# Changing a minibinder against TsaE

The target is the tRNA threonylcarbamoyladenosine biosynthesis protein TsaE from a Xanthomonadales bacterium.

Target sequence: MTVAGHLPDENALELLAQRLHAAAGQSLAIALEGPLGAGKTSFARALLRSLGHAGPVRSPTYTLVEQYPLAQGQVWHLDLYRLGSPEEADWLGLHDFEPDQDWLLVEWPQRAADHLPGLDLRLVLDYADPGRDYQIEALSARGQRLLRSLAAS

Starting binder sequence: SPSPEEILARQLTSRFAGFLRRKRRRGESEGTEEIIKKHIPFLRRFGISDEIIAKVIAELLAQ

This is the structural model for those sequences.
């Protein structure tokens, strides 16, 4: 199942993040894909703010992983652009990832191949003029239920 | 206060120690030193100095 649309500005991106938060409830694992500068980190920041994170949101490009505690669970924000091989994912600490309580946001997920937790959605962002286009693909049965809920709201 | 390099190294060490404990619980602990050595190029690629890498290795092997 796939949902697609257009985001004319930053407010539209923030609204998309809020809608995904509302549809997912307590947890979600989402791959963020698209060319450099297409808005992957901006979407991650928008989702973190929707989840109640009030502090700074740092790009994990240098650190590979940024973790943000929530009232229940946490957010794992990964940027795997600099990952040299899938085996290096062993340094990410994902054995502590709790699928029922944690949120996973992964930029450049292909760098880890099958060394990631199971993903629910793939969000593809691409340039459009003005703004950007998005496509969301379900990767799991849970992702399919989430996209059906998103399409009905 | 610790440098950005030291902060990154501590985070990676803690995460990798968890990975190694998981392998040991699964009976996959043979070659722990070899597993650590295989991942040293990763630490260098992220700009972690040889002095800090030596500390990371020592900490991981003490587990």
């Amino acid at each position: 199942m796939t949902v697609a649309g257009h985001l004319p500005d930053e407010n539209a991106l923030e609204l998309l993040a809020q809608r995904l938060h509302a549809a997912a409830g307590q947890s979600l694992a989402i791959a963020l894909e698209g060319p450099l500068g297409a808005g992957k980190t901006s979407f991650a920041r928008a989702l973190l703010r929707s989840l109640g994170h009030a502090g700074p949101v740092r790009s994990p490009t240098y650190t590979l992983v940024e973790q943000y505690p929530l009232a229940q669970g946490q957010v794992w924000h990964l940027d795997l652009y600099r990952l040299g091989s899938p085996e290096e994912a062993d340094w990410l600490g994902l054995h502590d990832f709790e699928p029922d309580q944690d949120w996973l946001l992964v930029e450049w997920p292909q760098r880890a191949a099958d060394h990631l937790p199971g993903l629910d959605l793939r969000l593809v962002l691409d340039y459009a003029d003005p703004g950007r286009d998005y496509q969301i693909e379900a990767l799991s049965a849970r992702g399919q239920r989430l996209l059906r809920s998103l399409a009905a709201s | 206060s610790p440098s950005p390099e030291e902060i990154l190294a501590r985070q990676l060490t803690s995460r990798f120690a968890g990975f190694l404990r998981r392998k040991r619980r699964r009976g996959e602990s043979e070659g722990t030193e070899e597993i650590i050595k295989k991942h040293i190029p990763f630490l260098r690629r992220f700009g972690i100095s040889d002095e800090i890498i030596a500390k990371v290795i020592a900490e991981l092997l003490a587990q």

Every structure and outcome here comes from computation, and none reflects a measurement.

## Round 1: Phe46→Pro

Would you keep the Phe46→Pro variant or drop it? Drop it; predicted binding suffers. The starting design remains the template, the best design so far and the base for the next change.

In the binder's second helix, Phe46 rests against target Leu64 and Arg82. With proline, the binder cannot be placed reliably. Proline lacks a backbone amide hydrogen, so it may disturb the helix as well as remove the ring's contacts.

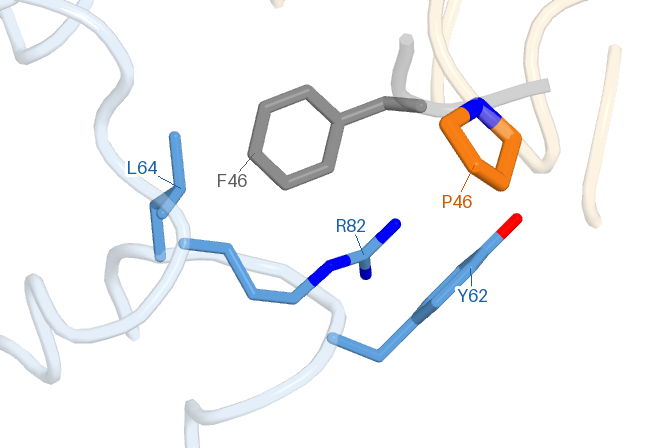
Phe46→Pro overlaid on the template's pose, with the old side chain gray, the new one orange, and target Tyr62, Leu64 and Arg82 blue. Throughout, dashed lines are the polar contacts of just the one model drawn; the description keeps to bonds found in a majority of the models.

## Round 2: Phe46→Trp

Is the Phe46→Trp variant worth pursuing? No, it is predicted to bind worse.

Tryptophan is aromatic too, yet the binder's position becomes uncertain. Its double ring may be too bulky for the space beside target Leu64 and Arg82.

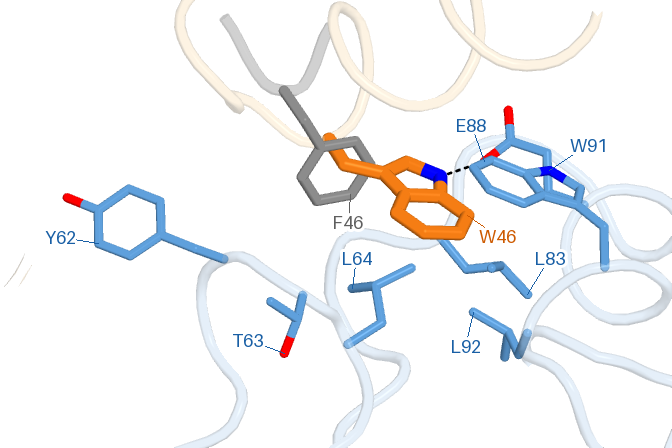
Phe46→Trp with target Tyr62, Leu64, Leu83 and Trp91.

## Round 3: Arg15→Lys and Phe42→Trp

Does pairing Arg15→Lys with Phe42→Trp help or hurt? It hurts predicted binding.

Arg15, in the binder's first helix, hydrogen-bonds to target Gln67 and lies against Val65, Trp91, Leu92 and Gly93. Phe42, in the second, meets target Leu64, Glu88 and Trp91. The variant yields no dependable complex. Lysine's shorter reach or tryptophan's bulk could be responsible.

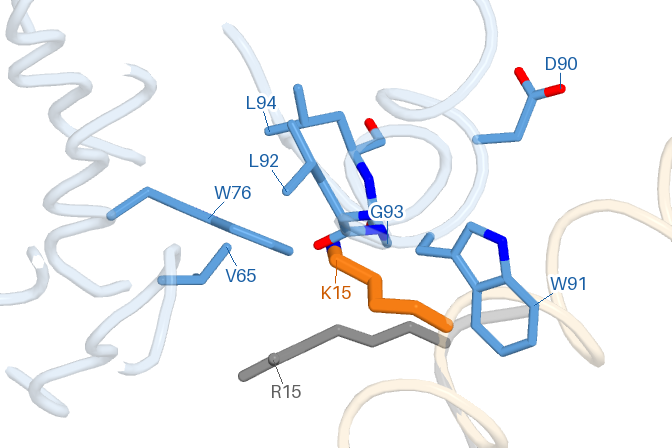
Arg15→Lys overlaid on the template's pose, with target Val65, Trp91, Leu92 and Gly93.

## Round 4: Arg15→Pro

Is the Arg15→Pro variant predicted to be the better binder here? No, it is predicted worse.

No clear binding arrangement emerges. Proline cannot reproduce arginine's hydrogen bond to target Gln67, and it may also kink the first helix.

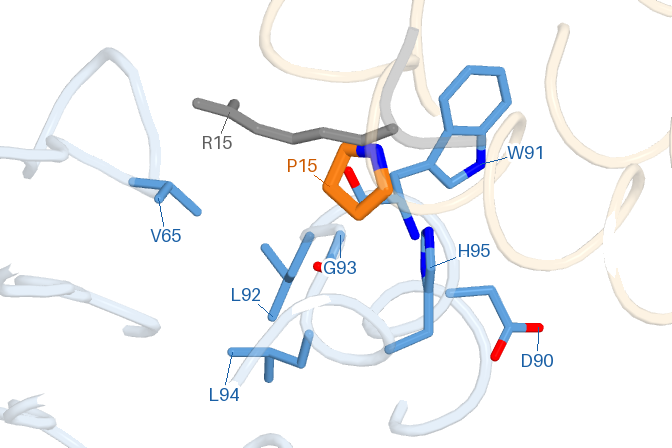
Arg15→Pro overlaid on the template's pose, with target Val65, Trp91 and Leu92.

## Round 5: Phe19→Val

Does Phe19→Val leave binding intact? Yes, predicted binding is essentially untouched, and the template keeps Phe19.

This first-helix position trades contact with target Asp90 for Trp91. Binder Lys38 gains a salt bridge to target Glu87 and contact with Trp91, while binder Leu12 and Arg15 lose Trp91 and binder Phe16 loses Asp90. The gains and losses plausibly cancel.

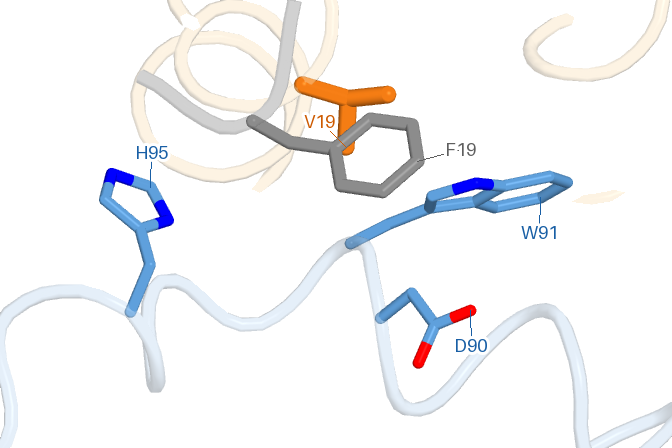
Phe19→Val with target Asp90, Trp91 and His95.

## Round 6: Phe42→Lys and Arg45→Gln

Would you keep the variant with Phe42→Lys and Arg45→Gln? Drop it; modelled binding suffers.

Arg45, in the binder's second helix, forms a salt bridge with target Glu88 and a backbone hydrogen bond to target Arg82. Glutamine removes the bridge's positive charge, while lysine puts a charge where Phe42 met nonpolar surfaces. Either could explain why the variant finds no convincing fit.

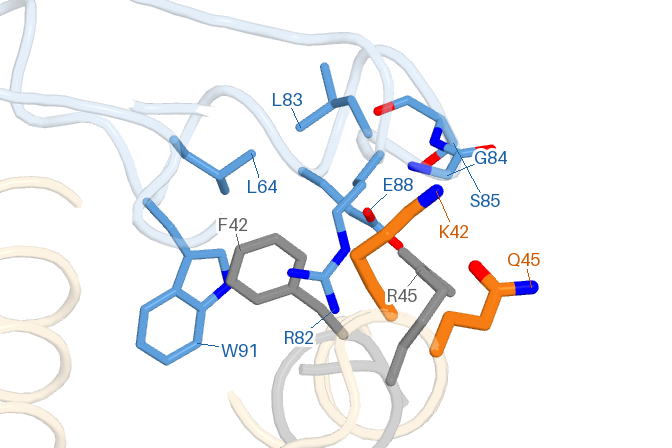
Phe42→Lys and Arg45→Gln overlaid on the template's pose, with target Leu64, Arg82, Glu88 and Trp91.

## Round 7: Phe19→Met

Is Phe19→Met worth pursuing? No, the variant is expected to bind worse.

Phe19 touches target Asp90, whereas methionine leaves the binder's placement in doubt. Valine is tolerated here, so losing the ring is not a sufficient reason, and the contacts offer no other.

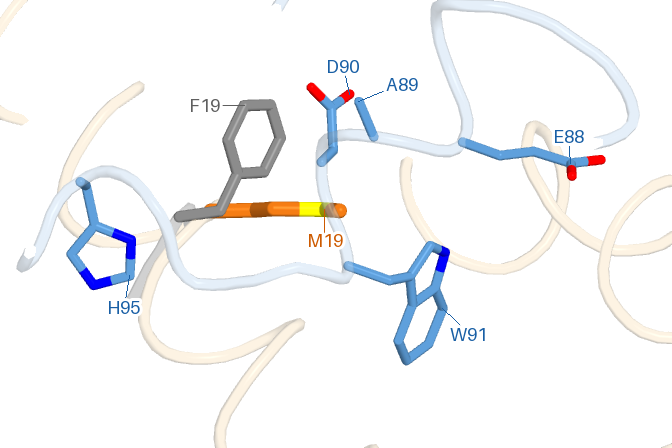
Phe19→Met overlaid on the template's pose, with target Asp90, Trp91 and His95.

## Round 8: Phe42→Lys and Arg45→Lys

Do Phe42→Lys and Arg45→Lys together help or hurt? They hurt computed binding.

Position 45 now keeps a positive charge that could pair with target Glu88, but the complex is again uncertain. Suspicion falls on Phe42→Lys, shared with round 6, although neither round isolates it.

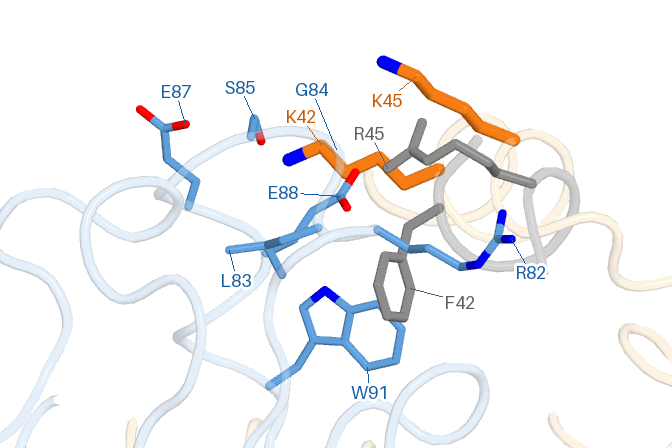
Phe42→Lys and Arg45→Lys with target Arg82, Glu87, Glu88 and Trp91.

## Round 9: Arg15→Ile and Phe46→Tyr

Is the variant with Arg15→Ile and Phe46→Tyr predicted to be the better binder? No, it is predicted worse.

Isoleucine's side chain cannot hydrogen-bond to target Gln67, and tyrosine adds a polar hydroxyl to the ring that meets target Leu64 and Arg82. Either may contribute, and there is no trustworthy structure to consult.

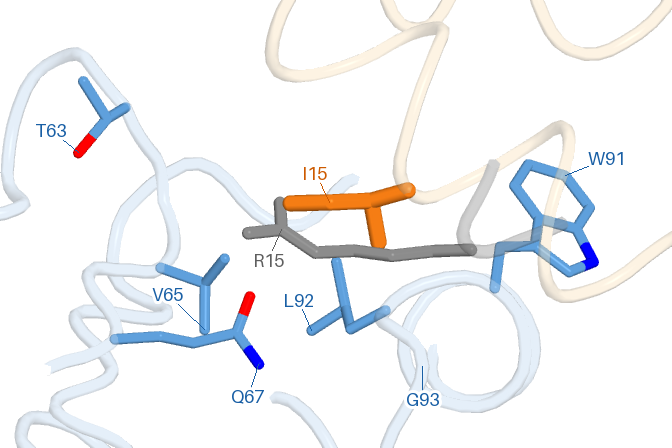
Arg15→Ile with target Val65, Gln67, Trp91 and Leu92.

## Round 10: Arg15→Thr

Does Arg15→Thr leave binding intact? No, it impairs predicted binding.

The binder's position is again unresolved. Threonine is polar but probably too short to reach target Gln67. Taken together, the replacements suggest that this site suits arginine's long chain and broad hydrogen-bonding tip.

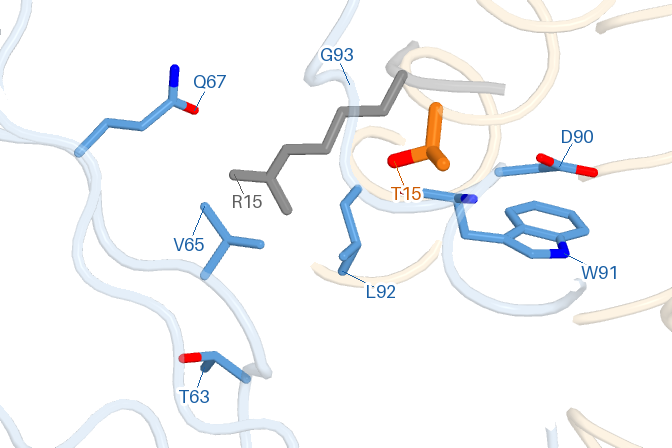
Arg15→Thr overlaid on the template's pose, with target Val65, Gln67 and Leu92.

## Round 11: Leu60→Met

Would you keep the Leu60→Met variant or drop it? Keep it; predicted binding improves greatly, and it becomes the template.

Leu60, in the binder's third helix, only grazes target Trp91, and methionine makes no consistent target contact. The shifts appear in the first helix. Binder Leu12 moves from target Trp91 to Leu64, and binder Phe19 gains Trp91. Binder Arg15 gives up Trp91 and Gly93 while gaining a hydrogen bond to the backbone of target Leu92. Flexible methionine may let the helices settle differently, an indirect effect that the contacts cannot confirm.

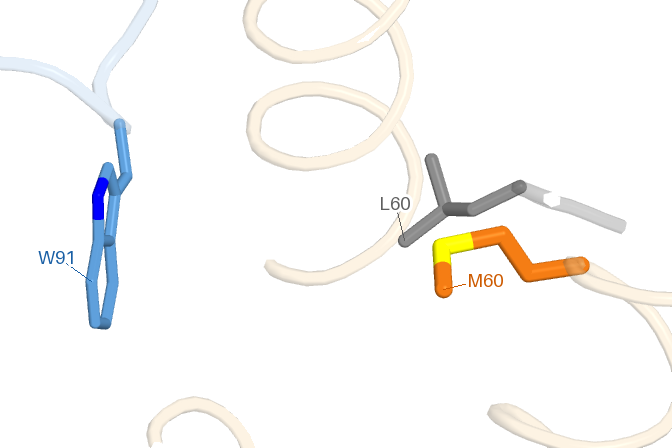
Leu60→Met with target Trp91.

## Round 12: Arg22→Lys

Is Arg22→Lys worth pursuing? Not for binding, which is predicted to stay about the same, so the template keeps Arg22.

Both long, positive side chains reach from the first helix to target His95. Binder Arg15 loses its hydrogen bond to the target Leu92 backbone, apparently at little cost.

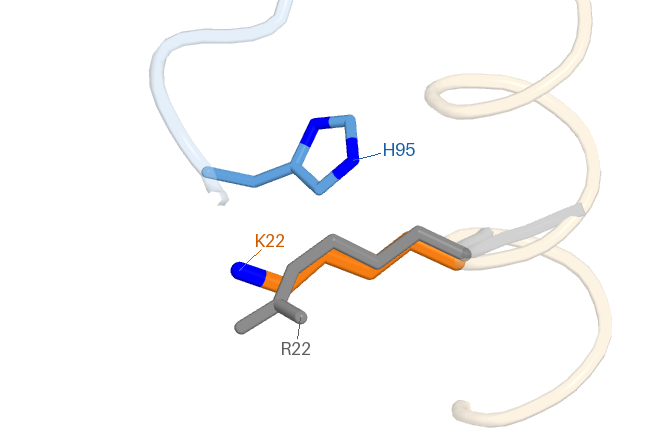
Arg22→Lys with target His95.

## Round 13: His39→Tyr

Does His39→Tyr help or hurt? It helps predicted binding, and Tyr39 joins Met60 in the template.

In the outgoing template, His39 of the second helix only brushes target Trp91. Tyrosine sits against it, and the larger ring probably covers more of the tryptophan's broad surface. The gain comes even though binder Arg15 loses its hydrogen bond to target Leu92.

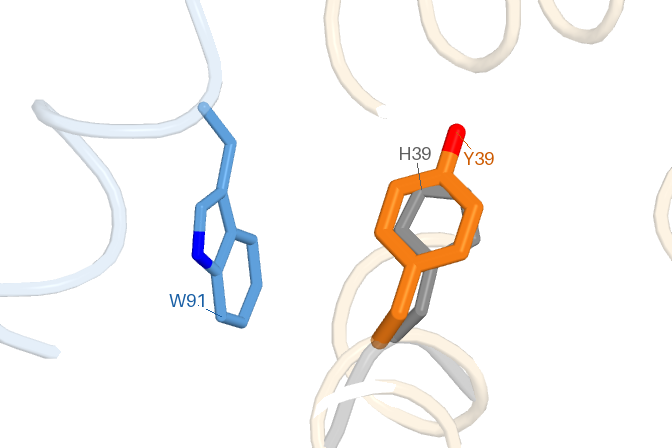
His39→Tyr with target Trp91.

## Round 14: Phe16→Val

Is the Phe16→Val variant predicted to be the better binder here? No, it is predicted far worse.

Both side chains contact target Trp91 from the first helix, while binder Phe46 shifts from target Arg82 to Tyr62. These contacts hardly explain so large a loss. Valine may fill the space poorly, and its branched shape is less suited to a helix.

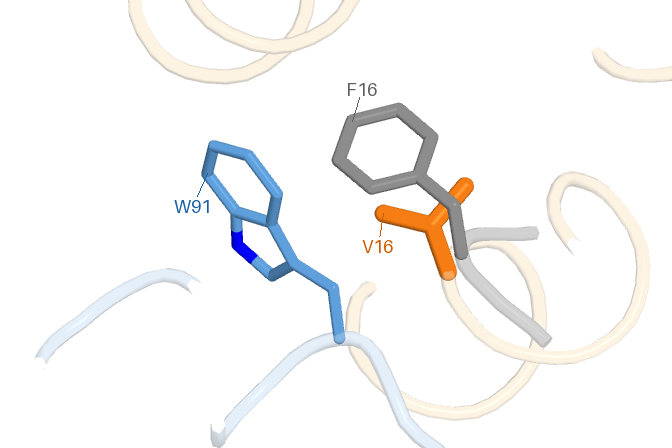
Phe16→Val with target Trp91.

## Round 15: Gly18→Glu and Tyr39→Leu

Do Gly18→Glu and Tyr39→Leu leave binding intact? No, they severely impair modelled binding.

Position 18, in the first helix, only skims target His95 before and after. Leu39 fails to maintain tyrosine's contact with target Trp91, and binder Ile35 loses Trp91 too. Binder Arg15 regains its bond to target Leu92 and binder Arg45 meets target Gly84, without making up the loss. Uncovering Trp91 is a plausible cause, but the glutamate may share the blame.

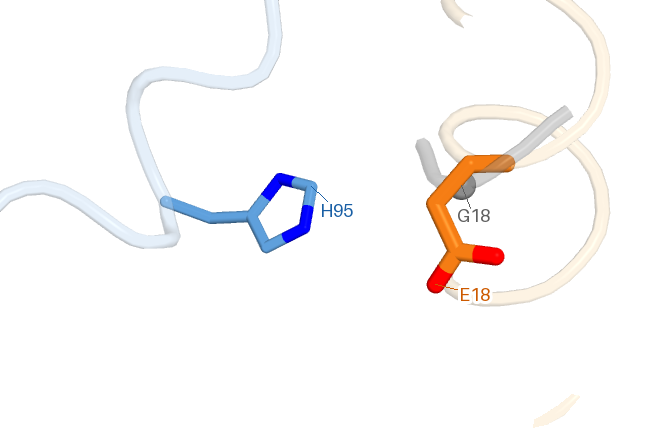
Gly18→Glu with target His95.

## Round 16: Phe16→Ile and Phe42→Asn

Would you keep the variant with Phe16→Ile and Phe42→Asn? Drop it; predicted binding suffers badly.

Both phenylalanines touch target Trp91, and Phe42 also meets Leu64 and Glu88. Without them, no reliable complex emerges. A smaller branched side chain and a polar amide probably cover this surface poorly, though their effects cannot be separated.

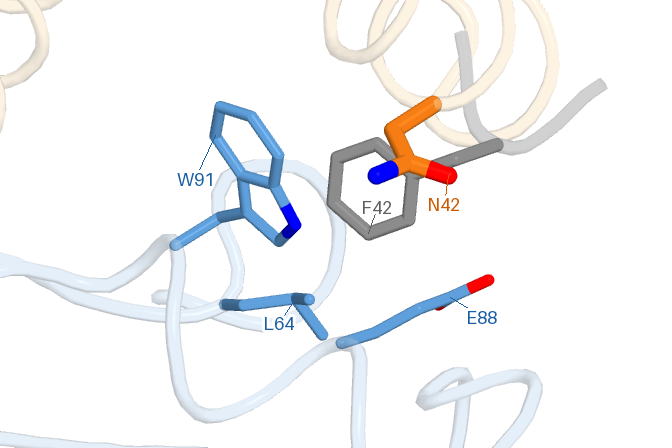
Phe42→Asn with target Leu64, Glu88 and Trp91.

## Round 17: Arg22→His and Phe46→Leu

Is the variant with Arg22→His and Phe46→Leu worth pursuing? Yes, it is predicted to bind better, and both changes enter the template.

His22 keeps the contact with target His95. Leu46 still meets target Leu64 and Arg82, and its backbone hydrogen-bonds to Arg82 in place of binder Arg45. Binder Phe16 gains a backbone-to-backbone hydrogen bond with target Trp91. Compact, helix-friendly leucine may allow a closer fit, but neither change can be credited alone.

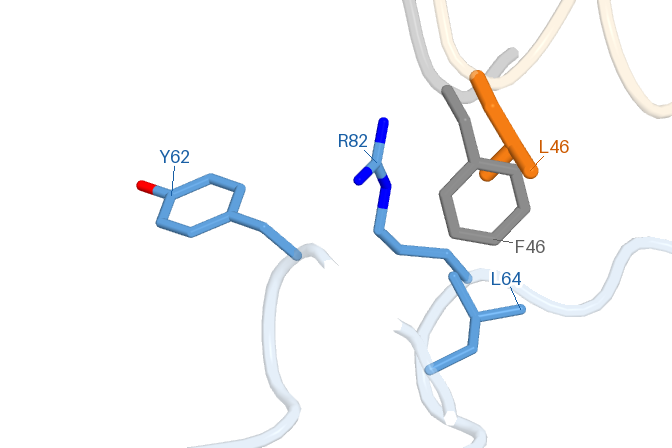
Phe46→Leu with target Tyr62, Leu64 and Arg82.

## The design with Arg22→His, His39→Tyr, Phe46→Leu and Leu60→Met

The best design overall carries these four changes. It has a confidently modelled interface and is predicted to bind far better than the start.

Final binder sequence: SPSPEEILARQLTSRFAGFLRHKRRRGESEGTEEIIKKYIPFLRRLGISDEIIAKVIAEMLAQ

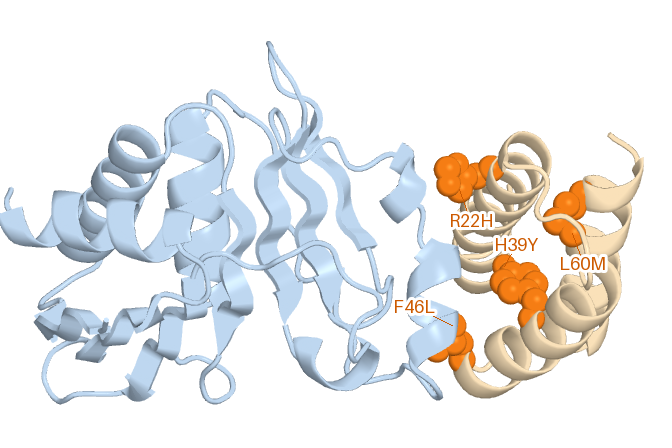
The whole final complex, with the target pale blue, the binder pale orange and the side chains that differ from the start as orange spheres.

## What this target wants from a binder

The predictions favor aromatic side chains around target Trp91. Binder Phe16, Phe19, Tyr39 and Phe42 all touch it, joined by Ile35 and Lys38. Single changes support phenylalanine at 16 and tyrosine at 39, while the case for Phe42 rests on paired changes. Position 19 accepts valine but not methionine.

Around this core, the predictions favor arginine at 15, reaching target Gln67 alongside Val65 and Leu92. Positive side chains at 38 and 45 pair with target Glu87 and Glu88, though neither is tested alone. Position 46 suits a moderately sized nonpolar residue against target Leu64 and Arg82, and position 22 meets target His95 as arginine, lysine or histidine. Methionine at 60 is strongly favored despite having no steady hold on the target.

The predictions argue against proline at helical positions 15 and 46, shorter replacements for Arg15, tryptophan at 46, and changes that strip the rings at 16, 39 or 42 away from target Trp91.